Swapping side chains on a minibinder for a sulfur carrier protein

The target was the molybdopterin synthase sulfur carrier subunit from Chloroflexota.

Target sequence: MVTVFIPAMFQSLTSGVTFVEIDASNVRDVIQNLDNLFPGLQSKLIKNGHIKEELAVSIDGDLARMGLMEKVPADSEIHFIPAIAGGI

Starting minibinder, 67 residues: SKQRRENAKQFRRLLRPGQLIALAIKGAAEVPDLGSPKAISVASNLQMEVDAFIRDFEAFVEKVKSQ

Co-folded model of the target and the binder:
Amino acid sequence: MVTVFIPAMFQSLTSGVTFVEIDASNVRDVIQNLDNLFPGLQSKLIKNGHIKEELAVSIDGDLARMGLMEKVPADSEIHFIPAIAGGI
Amino acid sequence: SKQRRENAKQFRRLLRPGQLIALAIKGAAEVPDLGSPKAISVASNLQMEVDAFIRDFEAFVEKVKSQ
Repeated sequence: MVTVFIPAMFQSLTSGVTFVEIDASNVRDVIQNLDNLFPGLQSKLIKNGHIKEELAVSIDGDLARMGLMEKVPADSEIHFIPAIAGGI
Repeated sequence: SKQRRENAKQFRRLLRPGQLIALAIKGAAEVPDLGSPKAISVASNLQMEVDAFIRDFEAFVEKVKSQ
């Protein structure tokens, strides 16, 4: 079970829900399960099979290096944050 | 006390978004073209995250003051 925080820029798609607890073992699972709960959210996070270049993923404050394949430990906190490509 | 520990837990959770916003801003200093449409879009999205962080921070401070 991991806690996924919804960035403010996407909370219109979650009807104001700010975080959810979901079962996931990697970032792909996180995003898939988010889209199951909030249809349309995956298209805001993924483009052409990759996390969008204008976003970064954080796992317990550490930026994910492996993209969608990055493992998420149990009880971790996941954040999505706007980032400029090449800057993070 | 239980209240003190709960306030500390809430404060720590509140700081994580702030740390990430700071990292995103620091990284932006390394970007060669901050005038690009993508950079402006990211800045707009960062503003939304900053606004939410400030609102949450203010709410936390008011809650603690009322205790």

All structures and binding effects described here were predicted by computer, not measured in a laboratory.

The first variant, G27S, was expected to bind less avidly than the starting design. In the binder's first helix, G27 had grazed the target's G87 and I88. Serine brushed target I84 instead, and binder L23 picked up target L63. Glycine has no side chain, so even a small addition may have crowded this spot. The starting sequence remained the working design.

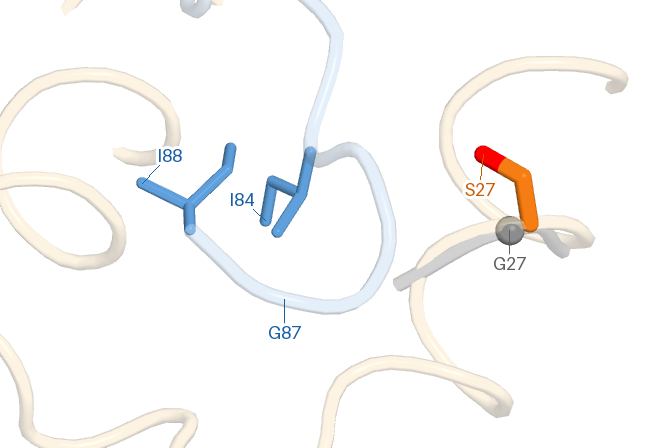
G27S near target I84, G87 and I88, with the old residue in gray, the new in orange and the target's residues in blue. These views use one predicted model apiece and draw its polar contacts as dashes; the text goes by what most predictions agree on, which may be fewer bonds.

With L20G, G27A, L46I and E49D in place, the binder was predicted to fall far short of the working design. It could not be placed reliably on the target. Binder L20 had rested on the target's strand residues S58, H79 and I81, and binder E49 had hydrogen-bonded to the backbone of target A8 and M9. Glycine offers no such packing and aspartate has less reach, but no single swap could be blamed.

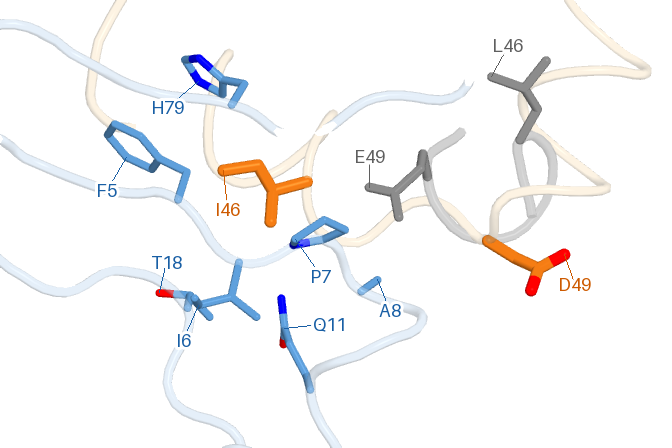
E49D and L46I, with target residues including F5, P7, A8 and H79.

The V31N and N45F variant bound far worse in the predictions, with no trustworthy bound structure. The binder's loop residue V31 had leaned on target I84, and its second-helix N45 on target M9 and P82. Making the first polar or the second bulky could have spoiled the fit.

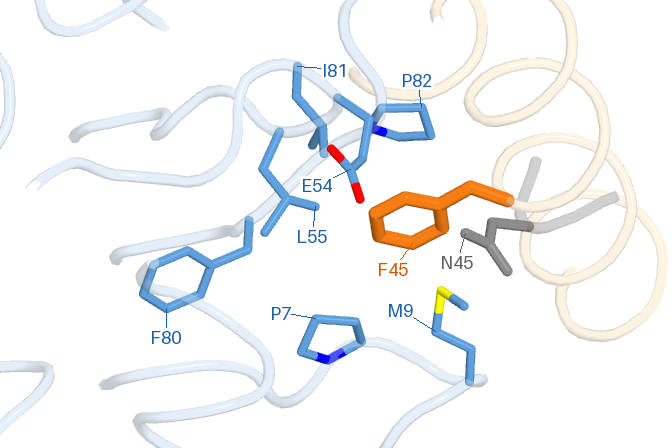
N45F among target residues including M9, E54 and P82.

For A24F with G27R, the predicted outcome was a large loss of affinity. Both small first-helix residues had skimmed the target, A24 near its I81, P82 and I88. No clear binding mode emerged, perhaps because this face of the helix lacked room for large side chains.

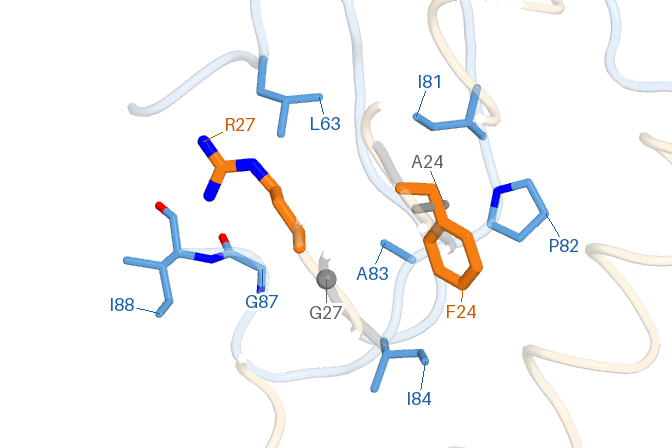
A24F and G27R, with target residues including I81, P82, G87 and I88.

What R13Q and V31A produced was roughly unaltered predicted binding, and neither was kept. Glutamine gave up the arginine's packing against target F5 and its salt bridge to target E77. Alanine still reached target I84, now joined by binder A28, which may have offset the loss.

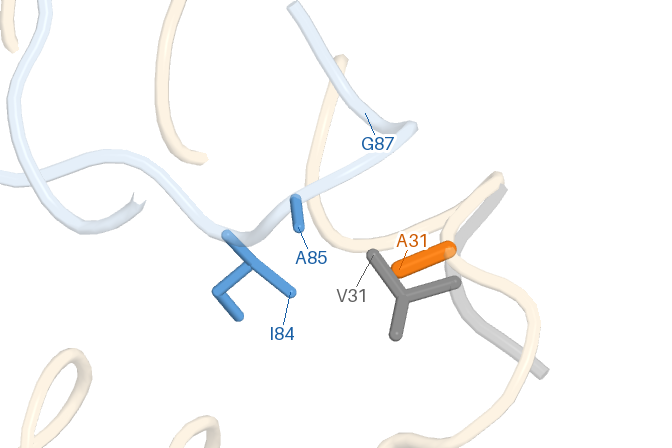
V31A beside target I84, A85 and G87.

The A28F, V31N, N45F and M48Q mutant was expected to bind far less avidly than the working design. Its position on the target was uncertain. V31N and N45F had already fared badly together, so this said little about adding bulk near target I84 or a polar group beside target M9.

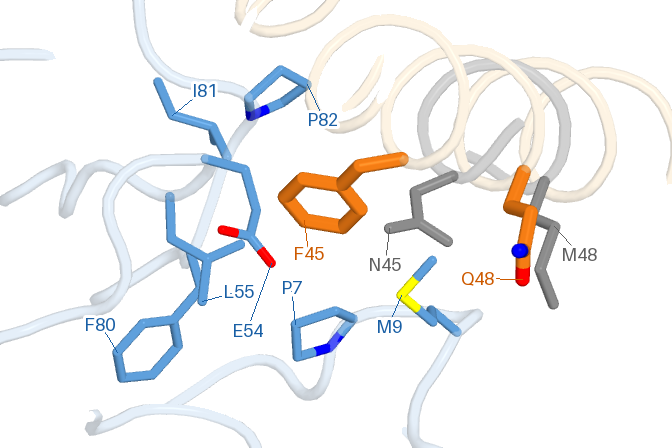
N45F and M48Q, with target residues including P7, M9 and P82.

With R16Q, V31F, K38A and E49L in place, the binder was predicted to underperform the working design badly. The swaps removed the binder's salt-bridging R16 and K38, partners of target E77 and E53 respectively, along with the hydrogen-bonding carboxylate of its E49. Those losses plausibly added up, though there was no dependable structure to check.

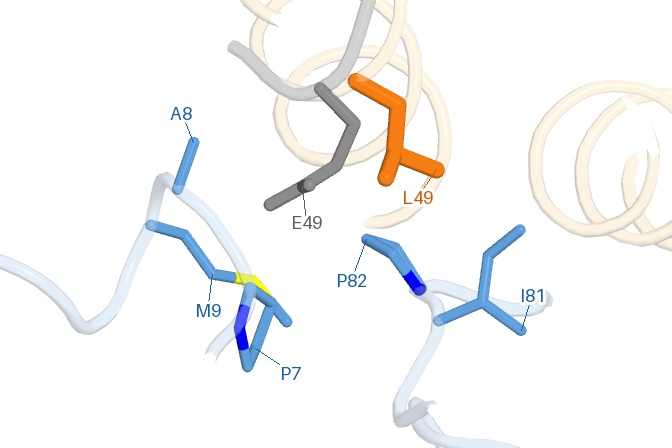
E49L laid onto the earlier design's pose, near target P7, A8, M9 and P82.

The A24F, K38N, V42L and M48W variant was modelled as binding far worse, and found no convincing placement. In the second helix, binder V42 had nestled among target E54, P82, A83 and I84. Leucine may have overfilled that niche, although the two new aromatic side chains were suspects too.

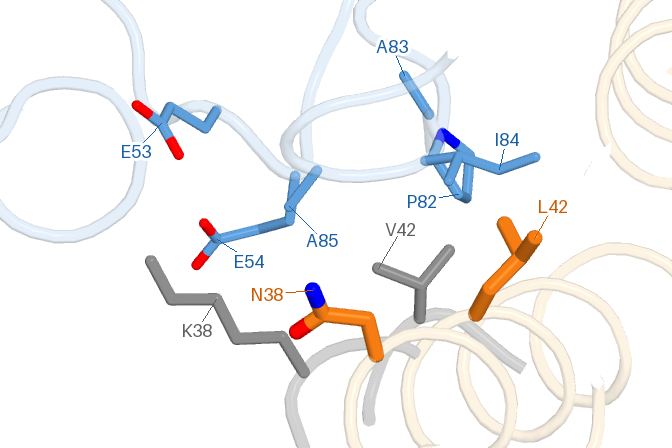
V42L and K38N, with target residues including E53, E54, P82 and I84.

For E30R with K38L, the predicted outcome was a gain of affinity, and this became the working design. Leucine gave up the lysine's salt bridge to target E53 but lay against both E53 and E54, presumably using the nonpolar stems of those glutamates. Binder R30 lightly touched target G87, where E30 had made no lasting contact. Either swap could have supplied the gain.

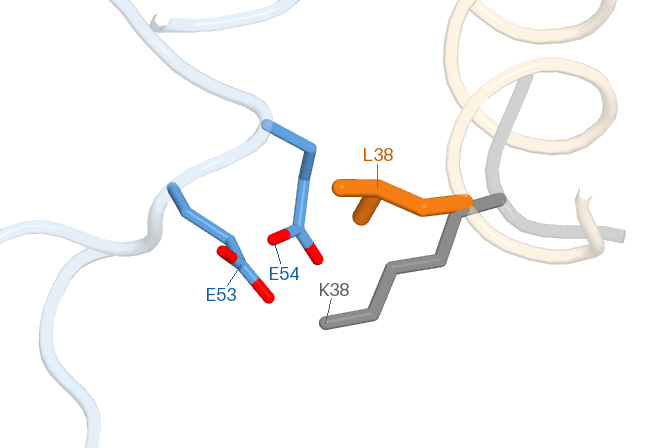
K38L beside target E53 and E54.

What G27L produced was far weaker predicted binding. Alone, it left the binder without a reliable docking position. Together with the milder setback from serine, this suggested that the first helix passed too close to the target's C-terminal stretch to fit a side chain here.

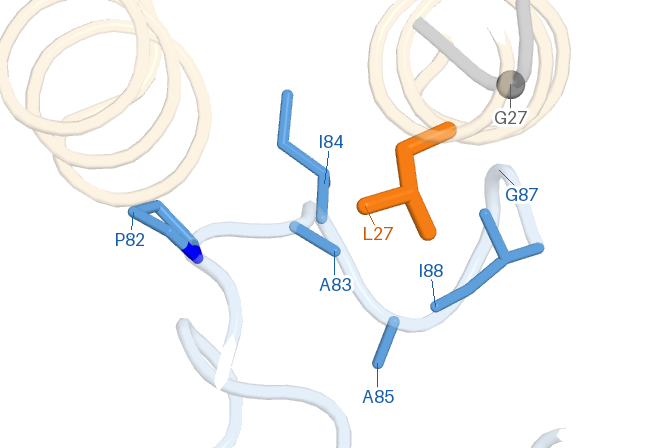
G27L laid onto the earlier design's pose, near target I84, G87 and I88.

The L34K mutant was expected to bind much as the working design did, and was set aside. This binder loop leucine had only grazed target I84, and lysine found no steady partner, so little seemed to depend on that contact.

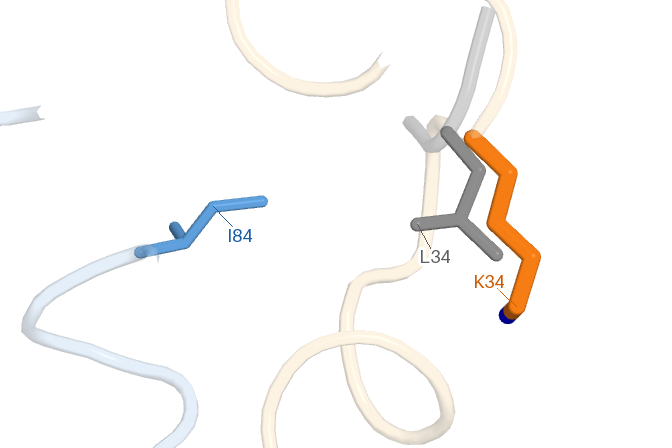
L34K and target I84.

With R16E, L23M, R30S and M48F in place, the binder trailed the working design by a wide predicted margin. No clear complex emerged. Binder R16 had sat against target D60 and paired with target E77, so a glutamate there probably faced repulsion, though the other swaps may have contributed.

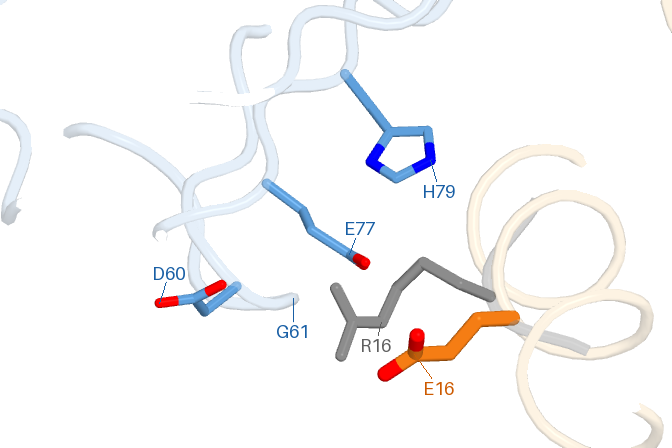
R16E laid onto the earlier design's pose, near target D60, G61, E77 and H79.

The R30H, A39L, N45L and E49R variant was computed to bind far worse, with no settled position on the target. Arginine cannot accept hydrogen bonds from backbone amides as glutamate can, so losing the hold on target A8 and M9 was one plausible cause.

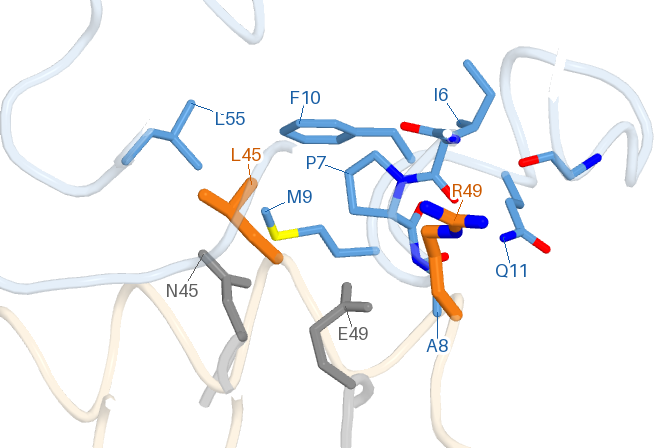
E49R and N45L laid onto the earlier design's pose, with target residues including P7, A8 and M9.

For P17E alone, the predicted outcome was higher affinity, and the swap joined the working design. Proline had brushed target H79, and glutamate brushed target F5 as well. Next door, binder R16 gained a hydrogen bond to the backbone of target D60 while losing its packing on G61, and binder L46 lost target I81. Removing a proline may have let the first helix settle more favorably, since the glutamate's own contacts explained little.

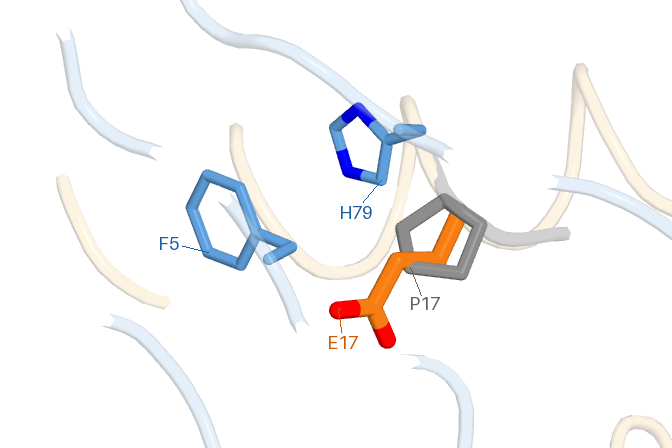
P17E beside target F5 and H79.

What A8E, F11L, L34K and M48Q produced was tighter predicted binding, and all four were carried forward. The binder's new E8, L11 and K34 had no steady target contacts, and its Q48 lay against target M9 as methionine had. Binder L38 gained a contact with target I84, but the contacts did not reveal which swap helped.

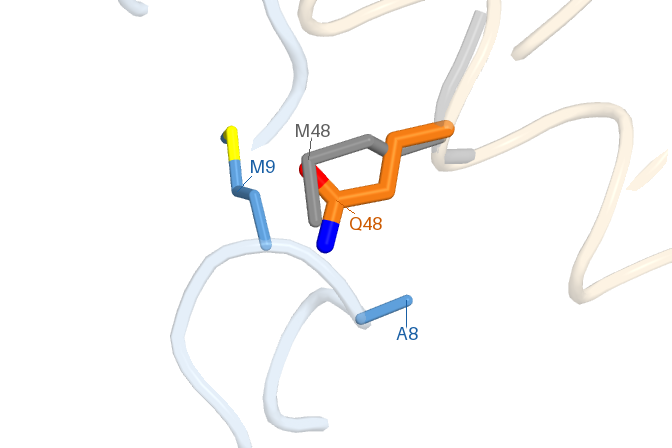
M48Q beside target A8 and M9.

The R12P, L38V, A39T and E49K mutant was expected to bind far less avidly than the working design, and could not be docked with confidence. Proline removed binder R12's salt bridge to target E77 and risked distorting the first helix. Valine shortened the side chain spanning target E53, E54 and I84, while lysine was ill suited to the backbone of target A8 and M9. Any of these could have mattered.

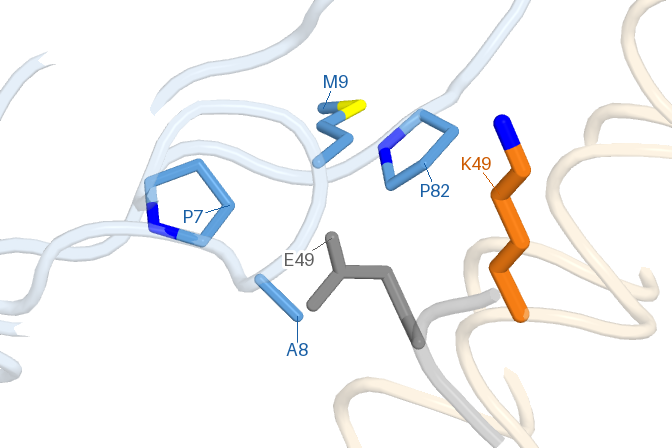
E49K laid onto the earlier design's pose, near target P7, A8, M9 and P82.

With R13Y and A39Q in place, the binder roughly matched the working design in predicted affinity, so neither stayed. Tyrosine traded the salt bridge to target E77 for packing across target F5, F19 and E77. Binder Q39 pressed on target I84, and binder R30 hydrogen-bonded to the backbone of target G87. The added contacts may merely have repaid the lost charge pair.

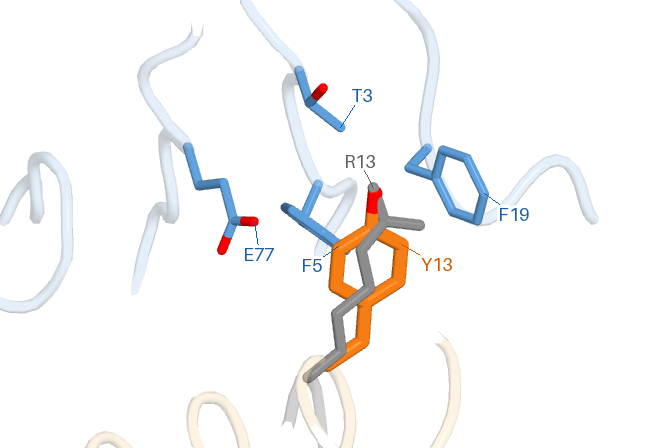
R13Y among target T3, F5, F19 and E77.

The Q48M and E58K variant was predicted to bind about as well, leaving the working design unchanged. The restored methionine met target M9 just as glutamine had, and binder position 58 had no steady partner with either charge. This hinted that M48Q had not driven the earlier gain.

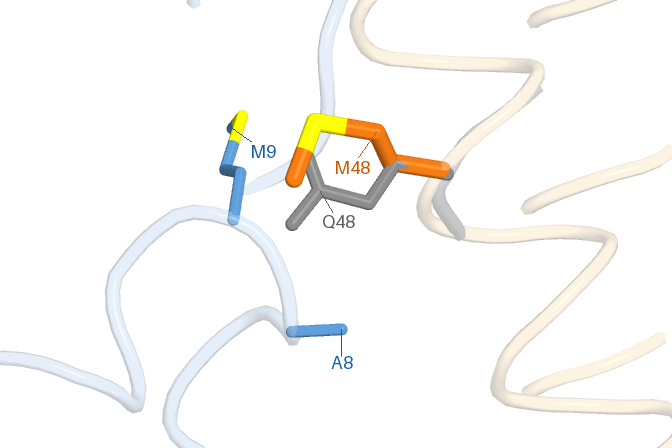
Q48M beside target A8 and M9.

The best design overall carried A8E, F11L, P17E, E30R, L34K, K38L and M48Q. It was predicted to bind far better than the start, with a confidently modelled interface.

Final sequence: SKQRRENEKQLRRLLREGQLIALAIKGAARVPDKGSPLAISVASNLQQEVDAFIRDFEAFVEKVKSQ

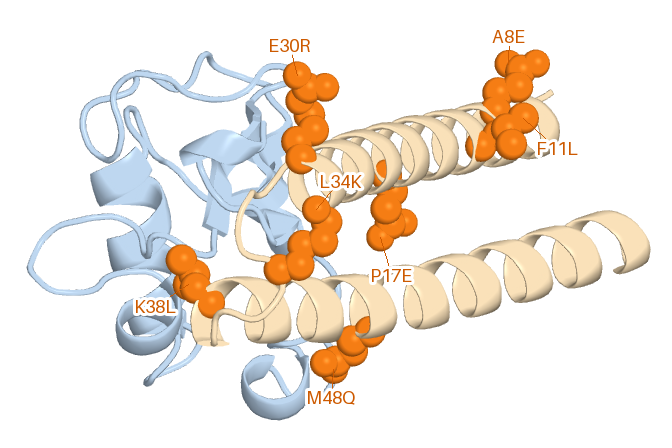
The final complex, with the target in pale blue, the binder in pale orange and side chains that differ from the start as orange spheres.

On the binder's first helix, the predictions favored arginines at 12 and 16 facing the target's acidic E77, with R16 also bridging to target D60. Hydrophobic binder L20 covered target S58, H79 and I81, and binder L23 met target L63. Position 13 appeared more forgiving. The clearest lessons, from single swaps, were to prefer glutamate over proline at 17 and to keep glycine at 27.

Along the binder's loop and second helix, the favored designs set nonpolar V31, L38, V42 and L46 against the target's P82 to I84 stretch, with L38 also lying along target E53 and E54. Binder N45 and either glutamine or methionine at 48 flanked target M9, while binder E49 held the backbone of target A8 and M9. The predictions argued against replacing the binder's E49, removing the positive charge at 16, or adding bulk at 24, 42 or 45, although each of those warnings came from variants with several swaps.